Student: The target is a Streptomyces TraR/DksA family transcriptional regulator: MTVLGHQPPGPDEATGPPAPPPASALEVLRPRLRTAGQQFAIGPGWRRLVLDCHHRISAEFPAYELLAVKQKYGRLSFQAFPRPWRPGERSWTSEEHARLHDLLDATTARSESLCERCAAPARLRRTRRLWLTLCDACEATVEESGELG

The starting minibinder is: DILLEDIKEALESPDNVGYIVVKDEDYEDAKNDDERNYKIEQRIIKILKEEFGVKYISSHLEDGILYMPITDKDGINWELIFDLV

Folding the sequences together gives this model.
């Protein structure tokens, strides 16, 4: 049984990439979800990116509502609203739209070059039923189904 | 264009929630699920922007259902729900 590491790396160990956050770390996003039971359907390599996006949005939109976090078309789809959203109501301002879209687009853009499995430099692969962004090593090992673990 | 007319009818709903079934016949030759769903979504986005003046569109795909919260040209929120079959 492997113990999950809570120890920070020592000074001599700082050169390696950090371990990805555990899946349980994404639970900080759950209070934001419009539909609380939704799964965060992304691979481990994008977990840091999702957490960073959450913190940036939370800082500017404290009441933001989360629609979904998942992989779509090989890219991170982080879908959020500046405030709780309801049909029939008037939308938020153009400035709020623009600022939120900037934060989300920046996050999506970063996902286009990070391996969804391991966060190494990567590119879009269209070799399976689903499009995935994977590094060369992960492209060689991920099964035809596209499951990342 | 059946999809255009179905969207037009959905945007007349008094509760601002529209339900559209997307027929698969125009997409049955797609190589994989993401190619098919991407093509459908891009066509929907194009129709919403070009024919109905929608400026802000979000989307979430779950189990073949595409949920699209949008803001119409008058600044009013709608939820469009597309069954992609």
């Amino acid at each position: 049984m492997t113990v999950l590491g809570h120890q920070p790396p020592g000074p001599d160990e700082a050169t390696g990439p950090p371990a990805p956050p555990p899946a349980s770390a994404l639970e900080v996003l759950r209070p934001r979800l419009r539909t609380a039971g939704q799964q965060f359907a992304i691979g481990p390599g994008w977990r840091r990116l999702v957490l960073d996006c959450h913190h940036r949005i939370s800082a500017e939109f404290p009441a933001y509502e989360l629609l979904a976090v998942k992989q779509k078309y090989g890219r991170l789809s982080f879908q959020a609203f500046p405030r709780p959203w309801r049909p029939g109501e008037r939308s938020w301002t153009s400035e709020e739209h623009a600022r939120l879209h900037d934060l989300l687009d920046a996050t999506t853009a970063r996902s286009e070059s990070l391996c969804e499995r391991c966060a190494a430099p990567a590119r879009l692969r269209r070799t399976r039923r689903l499009w995935l962004t994977l590094c060369d090593a992960c492209e060689a090992t991920v099964e035809e189904s596209g499951e990342l673990g | 264009d059946i999809l255009l007319e179905d969207i037009k009818e959905a945007l007349e709903s008094p509760d601002n929630v529209g339900y559209i079934v997307v027929k698969d016949e125009d997409y049955e030759d797609a190589k994989n699920d993401d190619e098919r769903n991407y093509k459908i979504e891009q066509r929907i986005i194009k129709i919403l922007k070009e024919e109905f003046g929608v400026k802000y569109i979000s989307s979430h795909l779950e189990d073949g259902i595409l949920y699209m919260p949008i803001t119409d040209k008058d600044g009013i929120n709608w939820e469009l729900i597309f069954d992609l079959v």

Where do they meet?

Tutor: The target offers a strand region around Lys70, Lys72 and neighbouring Tyr73, a loop from Trp85 to Ser91, and another from Arg126 to Trp131. Every structure and every verdict on binding here comes from computation rather than measurement.

Student: Is predicted binding impaired by Asp33→Tyr in the binder?

Tutor: Not at all; it's enhanced, and the substitution stays. In helix 2, aspartate makes a salt bridge and a backbone hydrogen bond with target Arg129. Tyrosine instead rests against Arg129 and Leu130, suggesting that covering this loop matters more than pairing charges.

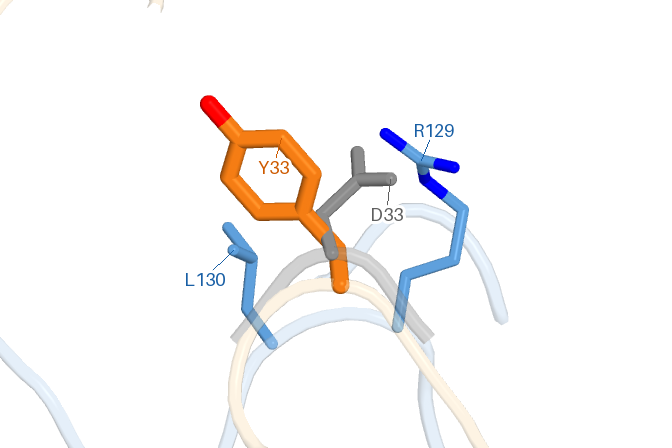
Asp33→Tyr beside target Arg129 and Leu130, with the old side chain gray, the new one orange and target residues blue. In every panel, a dashed line is a polar contact in that particular model; the discussion ignores those that don't recur across predictions.

Student: Does Asn77→Asp push predicted affinity up or down?

Tutor: Down, so asparagine stays. In strand 4, aspartate keeps several hydrogen bonds but loses one to target Arg86's backbone, while binder Thr71 and Gly75 release target Ser91. A neutral amide may suit this loop better.

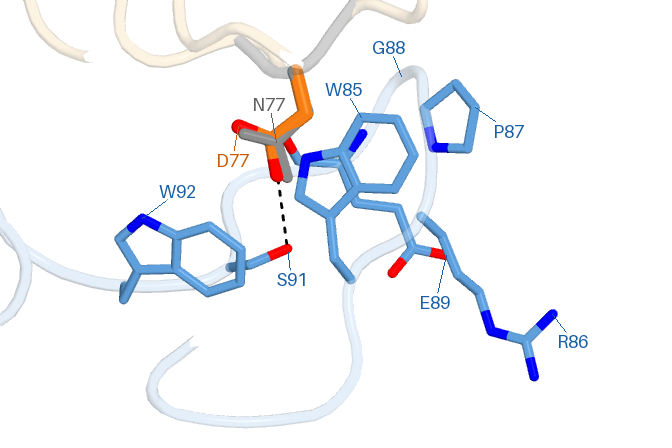
Asn77→Asp with the target stretch from Trp85 to Trp92.

Student: Is His60→Asn expected to outperform the best design so far?

Tutor: It is, and it carries forward. In strand 2, histidine touches target Leu67 and Ala68; asparagine instead meets target Lys70 and hydrogen-bonds to it. Its amide plausibly suits the lysine's charged tip.

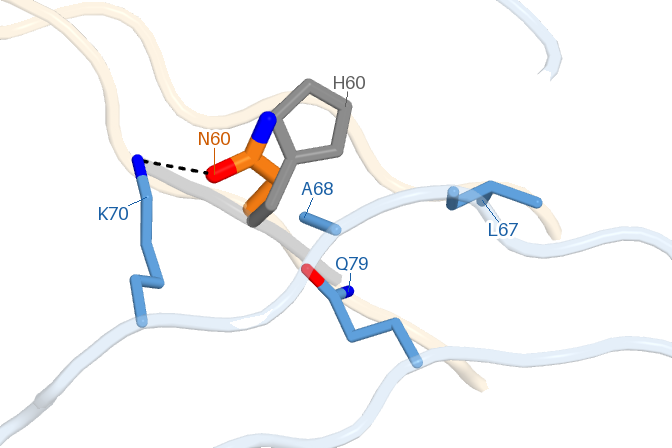
His60→Asn with target Leu67, Ala68, Lys70 and Gln79.

Student: Does Ile76→Tyr impair modelled binding?

Tutor: No, it's preserved, though without a gain isoleucine stays. This strand 4 position keeps touching target Arg90 and adds a hydrogen bond there, but leaves target Gly88. The changes may cancel.

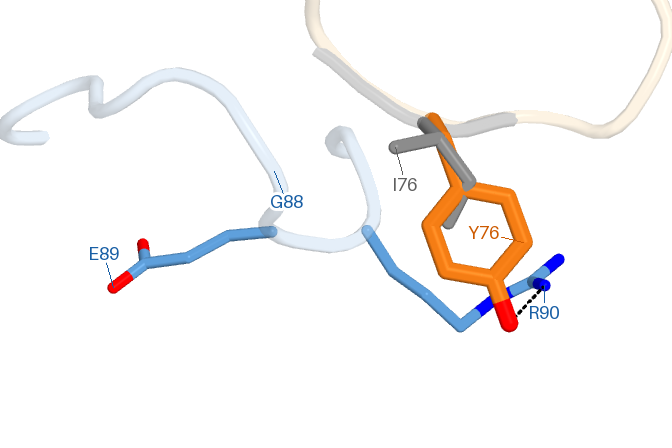
Ile76→Tyr with target Gly88, Glu89 and Arg90.

Student: Which way does Asp34→Pro move computed affinity?

Tutor: Far down, so it's dropped. In helix 2, aspartate hydrogen-bonds to the backbones of target Arg129 and Trp131. Proline loses both bonds and the contacts with target Tyr73 and Leu130, and binder Asn32 loses bonds too. Lacking both a backbone NH and a polar side chain, proline probably cannot sustain this network.

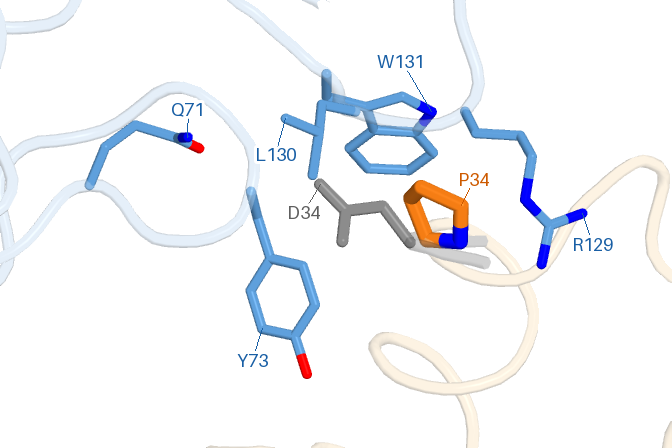
Asp34→Pro with target Tyr73, Arg129, Leu130 and Trp131.

Student: With Asn60 now in the binder, does Asn77→Asp beat the best design so far?

Tutor: No, it's again predicted to underperform and is set aside. Aspartate retains the hydrogen bonds but sits less snugly against target Glu89 and Ser91. Binder Thr71 loses target Ser91 in both designs, so that may be the shared cost.

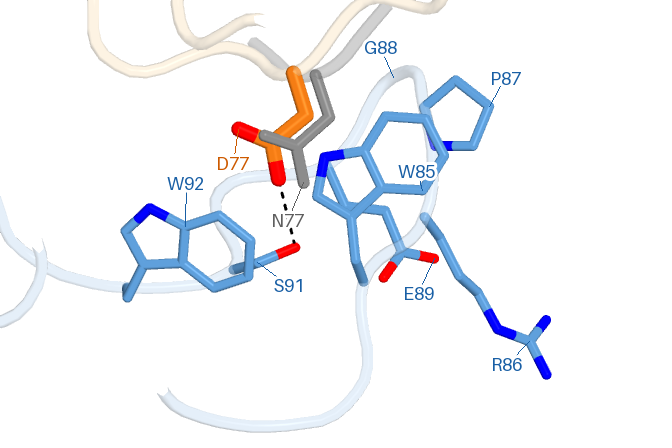
Asn77→Asp amid target residues including Trp85, Glu89 and Ser91.

Student: Is binding expected to suffer with Asn37→Trp?

Tutor: Yes, so asparagine remains. This helix 2 position keeps its backbone hydrogen bond to target Tyr73, and tryptophan adds contact with that residue. The contacts don't explain the decline.

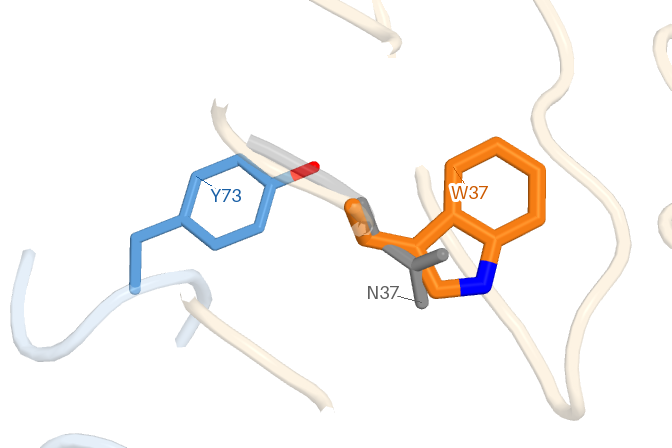
Asn37→Trp beside target Tyr73.

Student: What is your view of Asn16→Trp: affinity up or down?

Tutor: Sharply down in the prediction, and it's discarded. The binder's loop asparagine lies against target Pro87 and Gly88. Tryptophan finds no lasting contact, and binder Val17 also leaves Pro87. The large ring may not fit beside this turn.

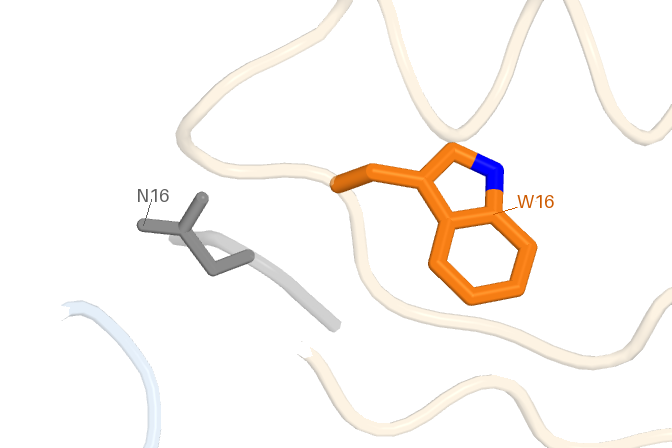
Asn16→Trp, with the old binder laid onto the new pose.

Student: Would you say Ser59→Asn outperforms the best design so far?

Tutor: No, predicted binding is weaker, so serine stays in strand 2. Asparagine still hydrogen-bonds to target Lys72, but its backbone bond to that lysine disappears, as does binder Glu62's salt bridge with target Lys70. Extra bulk may shift the strand.

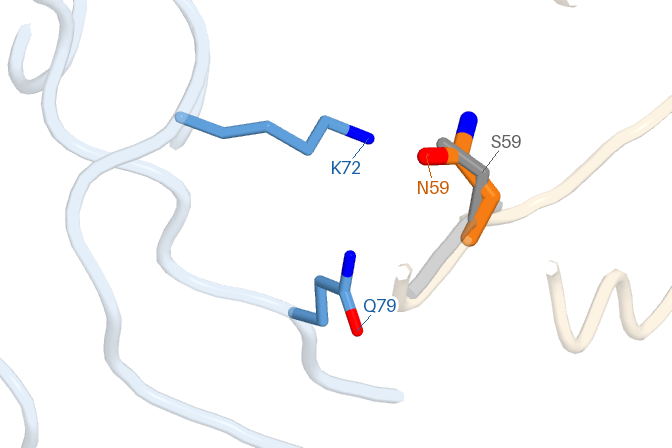
Ser59→Asn with target Lys72 and Gln79.

Student: Does Trp78→Val weaken predicted binding?

Tutor: No, it's about the same, and tryptophan is retained. Either residue in this strand 4 position only grazes target Trp85, which may be why size matters little.

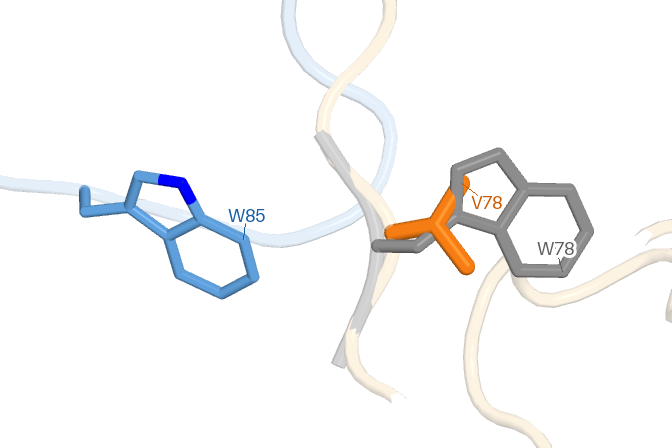
Trp78→Val near target Trp85.

Student: Does Asp74→Arg raise or lower expected affinity?

Tutor: Neither, it seems, so aspartate stays. This binder loop position hydrogen-bonds to target Arg90 through its backbone in both designs, which probably lets it tolerate the charge reversal.

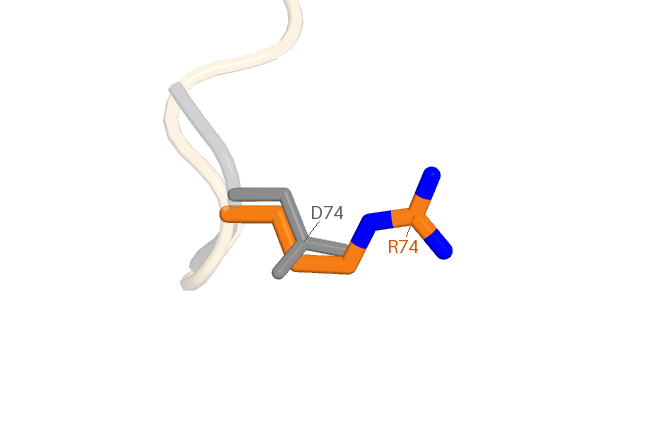
Close-up of Asp74→Arg in the binder.

Student: Does the reversal Tyr33→Asp surpass the best design so far?

Tutor: No, its computed binding is weaker, and tyrosine stays. The salt bridge and backbone bond with target Arg129 return, but contact with target Leu130 goes. That supports the idea that aromatic coverage is worth more here.

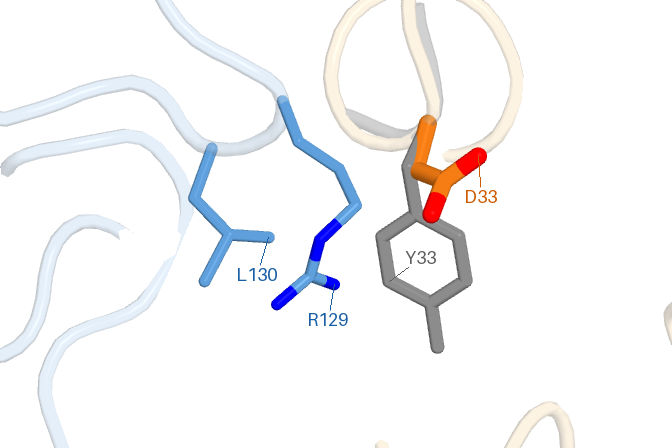
Tyr33→Asp beside target Arg129 and Leu130.

Student: Is modelled binding impaired by Glu41→Ser?

Tutor: Yes, severely, so glutamate stays. From helix 2, it forms a salt bridge with target Lys72 and both leans on and hydrogen-bonds to target Tyr73. Serine keeps only the hydrogen bond, and binder Asn32 loses contacts too. Glutamate's charge and reach both seem useful, though this design cannot separate them.

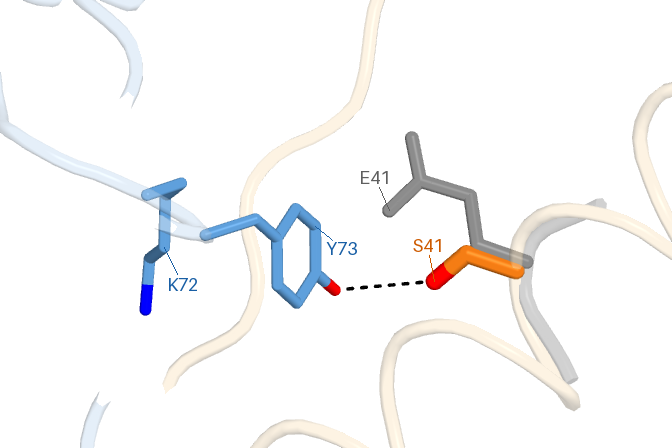
Glu41→Ser with target Lys72 and Tyr73.

Student: Does Glu79→Leu send predicted affinity up or down?

Tutor: Up, and leucine carries forward. Both residues touch target Trp85 from strand 4, but a nonpolar side chain is plausibly a better neighbour for that ring. Binder Leu61 also gains contact with target Tyr73, which may contribute.

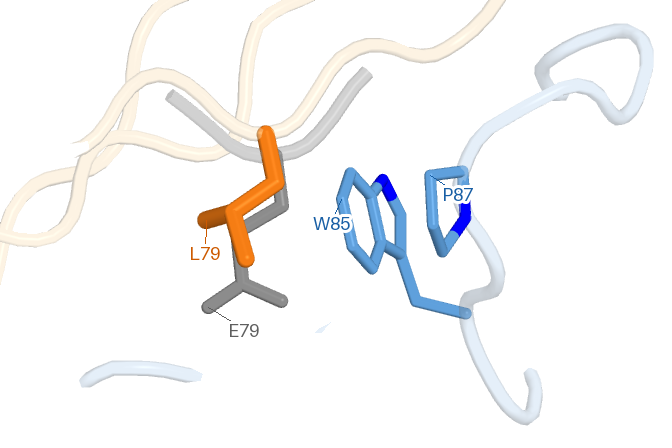
Glu79→Leu with target Trp85 and Pro87.

Student: Is it fair to expect Asp34→Leu to outperform the best design so far?

Tutor: No, it's predicted to bind far worse, so aspartate remains. Leucine still touches target Tyr73, Leu130 and Trp131, but loses the hydrogen bonds to the Arg129 and Trp131 backbones, and binder Asn32 loosens again. Since leucine has a backbone NH, the likely problem it shares with proline is the missing carboxylate.

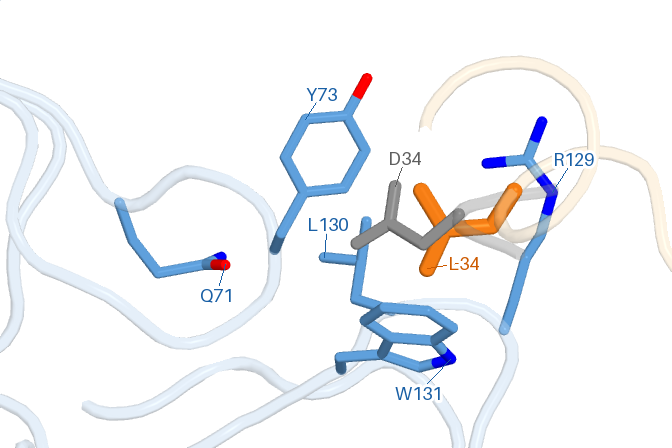
Asp34→Leu with target Tyr73, Arg129, Leu130 and Trp131.

Student: Does Glu35→Asp harm computed binding?

Tutor: No, it's preserved, and glutamate stays. Both acids reach target Trp131 from helix 2, so the extra length appears unimportant.

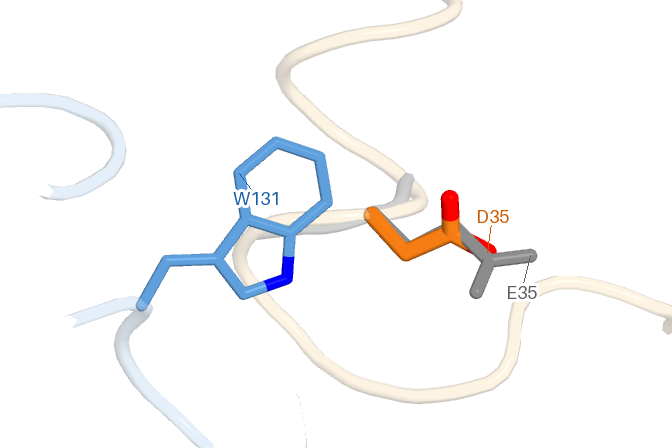
Glu35→Asp beside target Trp131.

Student: And Tyr67→Ser: is affinity predicted to rise or fall?

Tutor: Neither, apparently, so tyrosine remains. From strand 3 it only brushes target Gln79, and serine has no consistent contact, so there is probably little to lose.

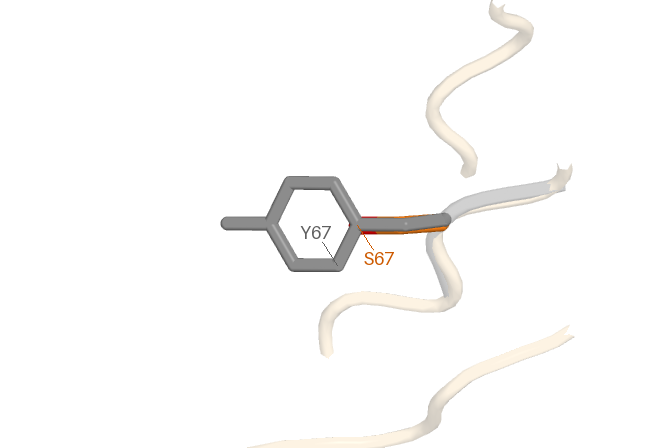
Close-up of Tyr67→Ser in the binder.

Student: Which design is best overall?

Tutor: The one combining Asp33→Tyr, His60→Asn and Glu79→Leu. Its interface is confidently modelled, and its predicted binding is far better than the starting design's: DILLEDIKEALESPDNVGYIVVKDEDYEDAKNYDERNYKIEQRIIKILKEEFGVKYISSNLEDGILYMPITDKDGINWLLIFDLV

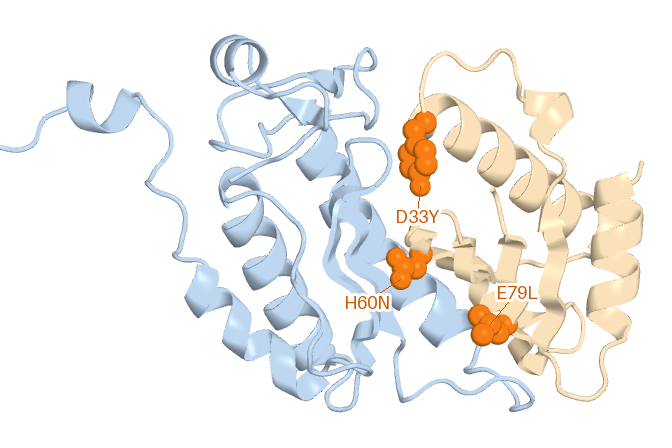
The final complex, with the target pale blue, the binder pale orange and the substituted side chains as orange spheres.

Student: What does this target want from a binder?

Tutor: At the target's Arg126 to Trp131 loop, the predictions favor binder Asp34 and Asn32 for hydrogen bonding, with aromatic Tyr33 between them. Around target Lys70, Lys72 and Tyr73, they favor a long acid at binder position 41, a small serine at 59 and an amide at 60. At the target's Trp85 to Ser91 loop, they favor the binder's compact Asn16, neutral Asn77 and nonpolar Leu79.

Binder positions 35, 67, 74, 76 and 78 each tolerate the one substitution tried. The predictions argue most strongly against replacing Asp34 with a nonpolar residue, shortening Glu41 to serine or putting tryptophan at 16. They also disfavor aspartate at 33 or 77, tryptophan at 37 and asparagine at 59.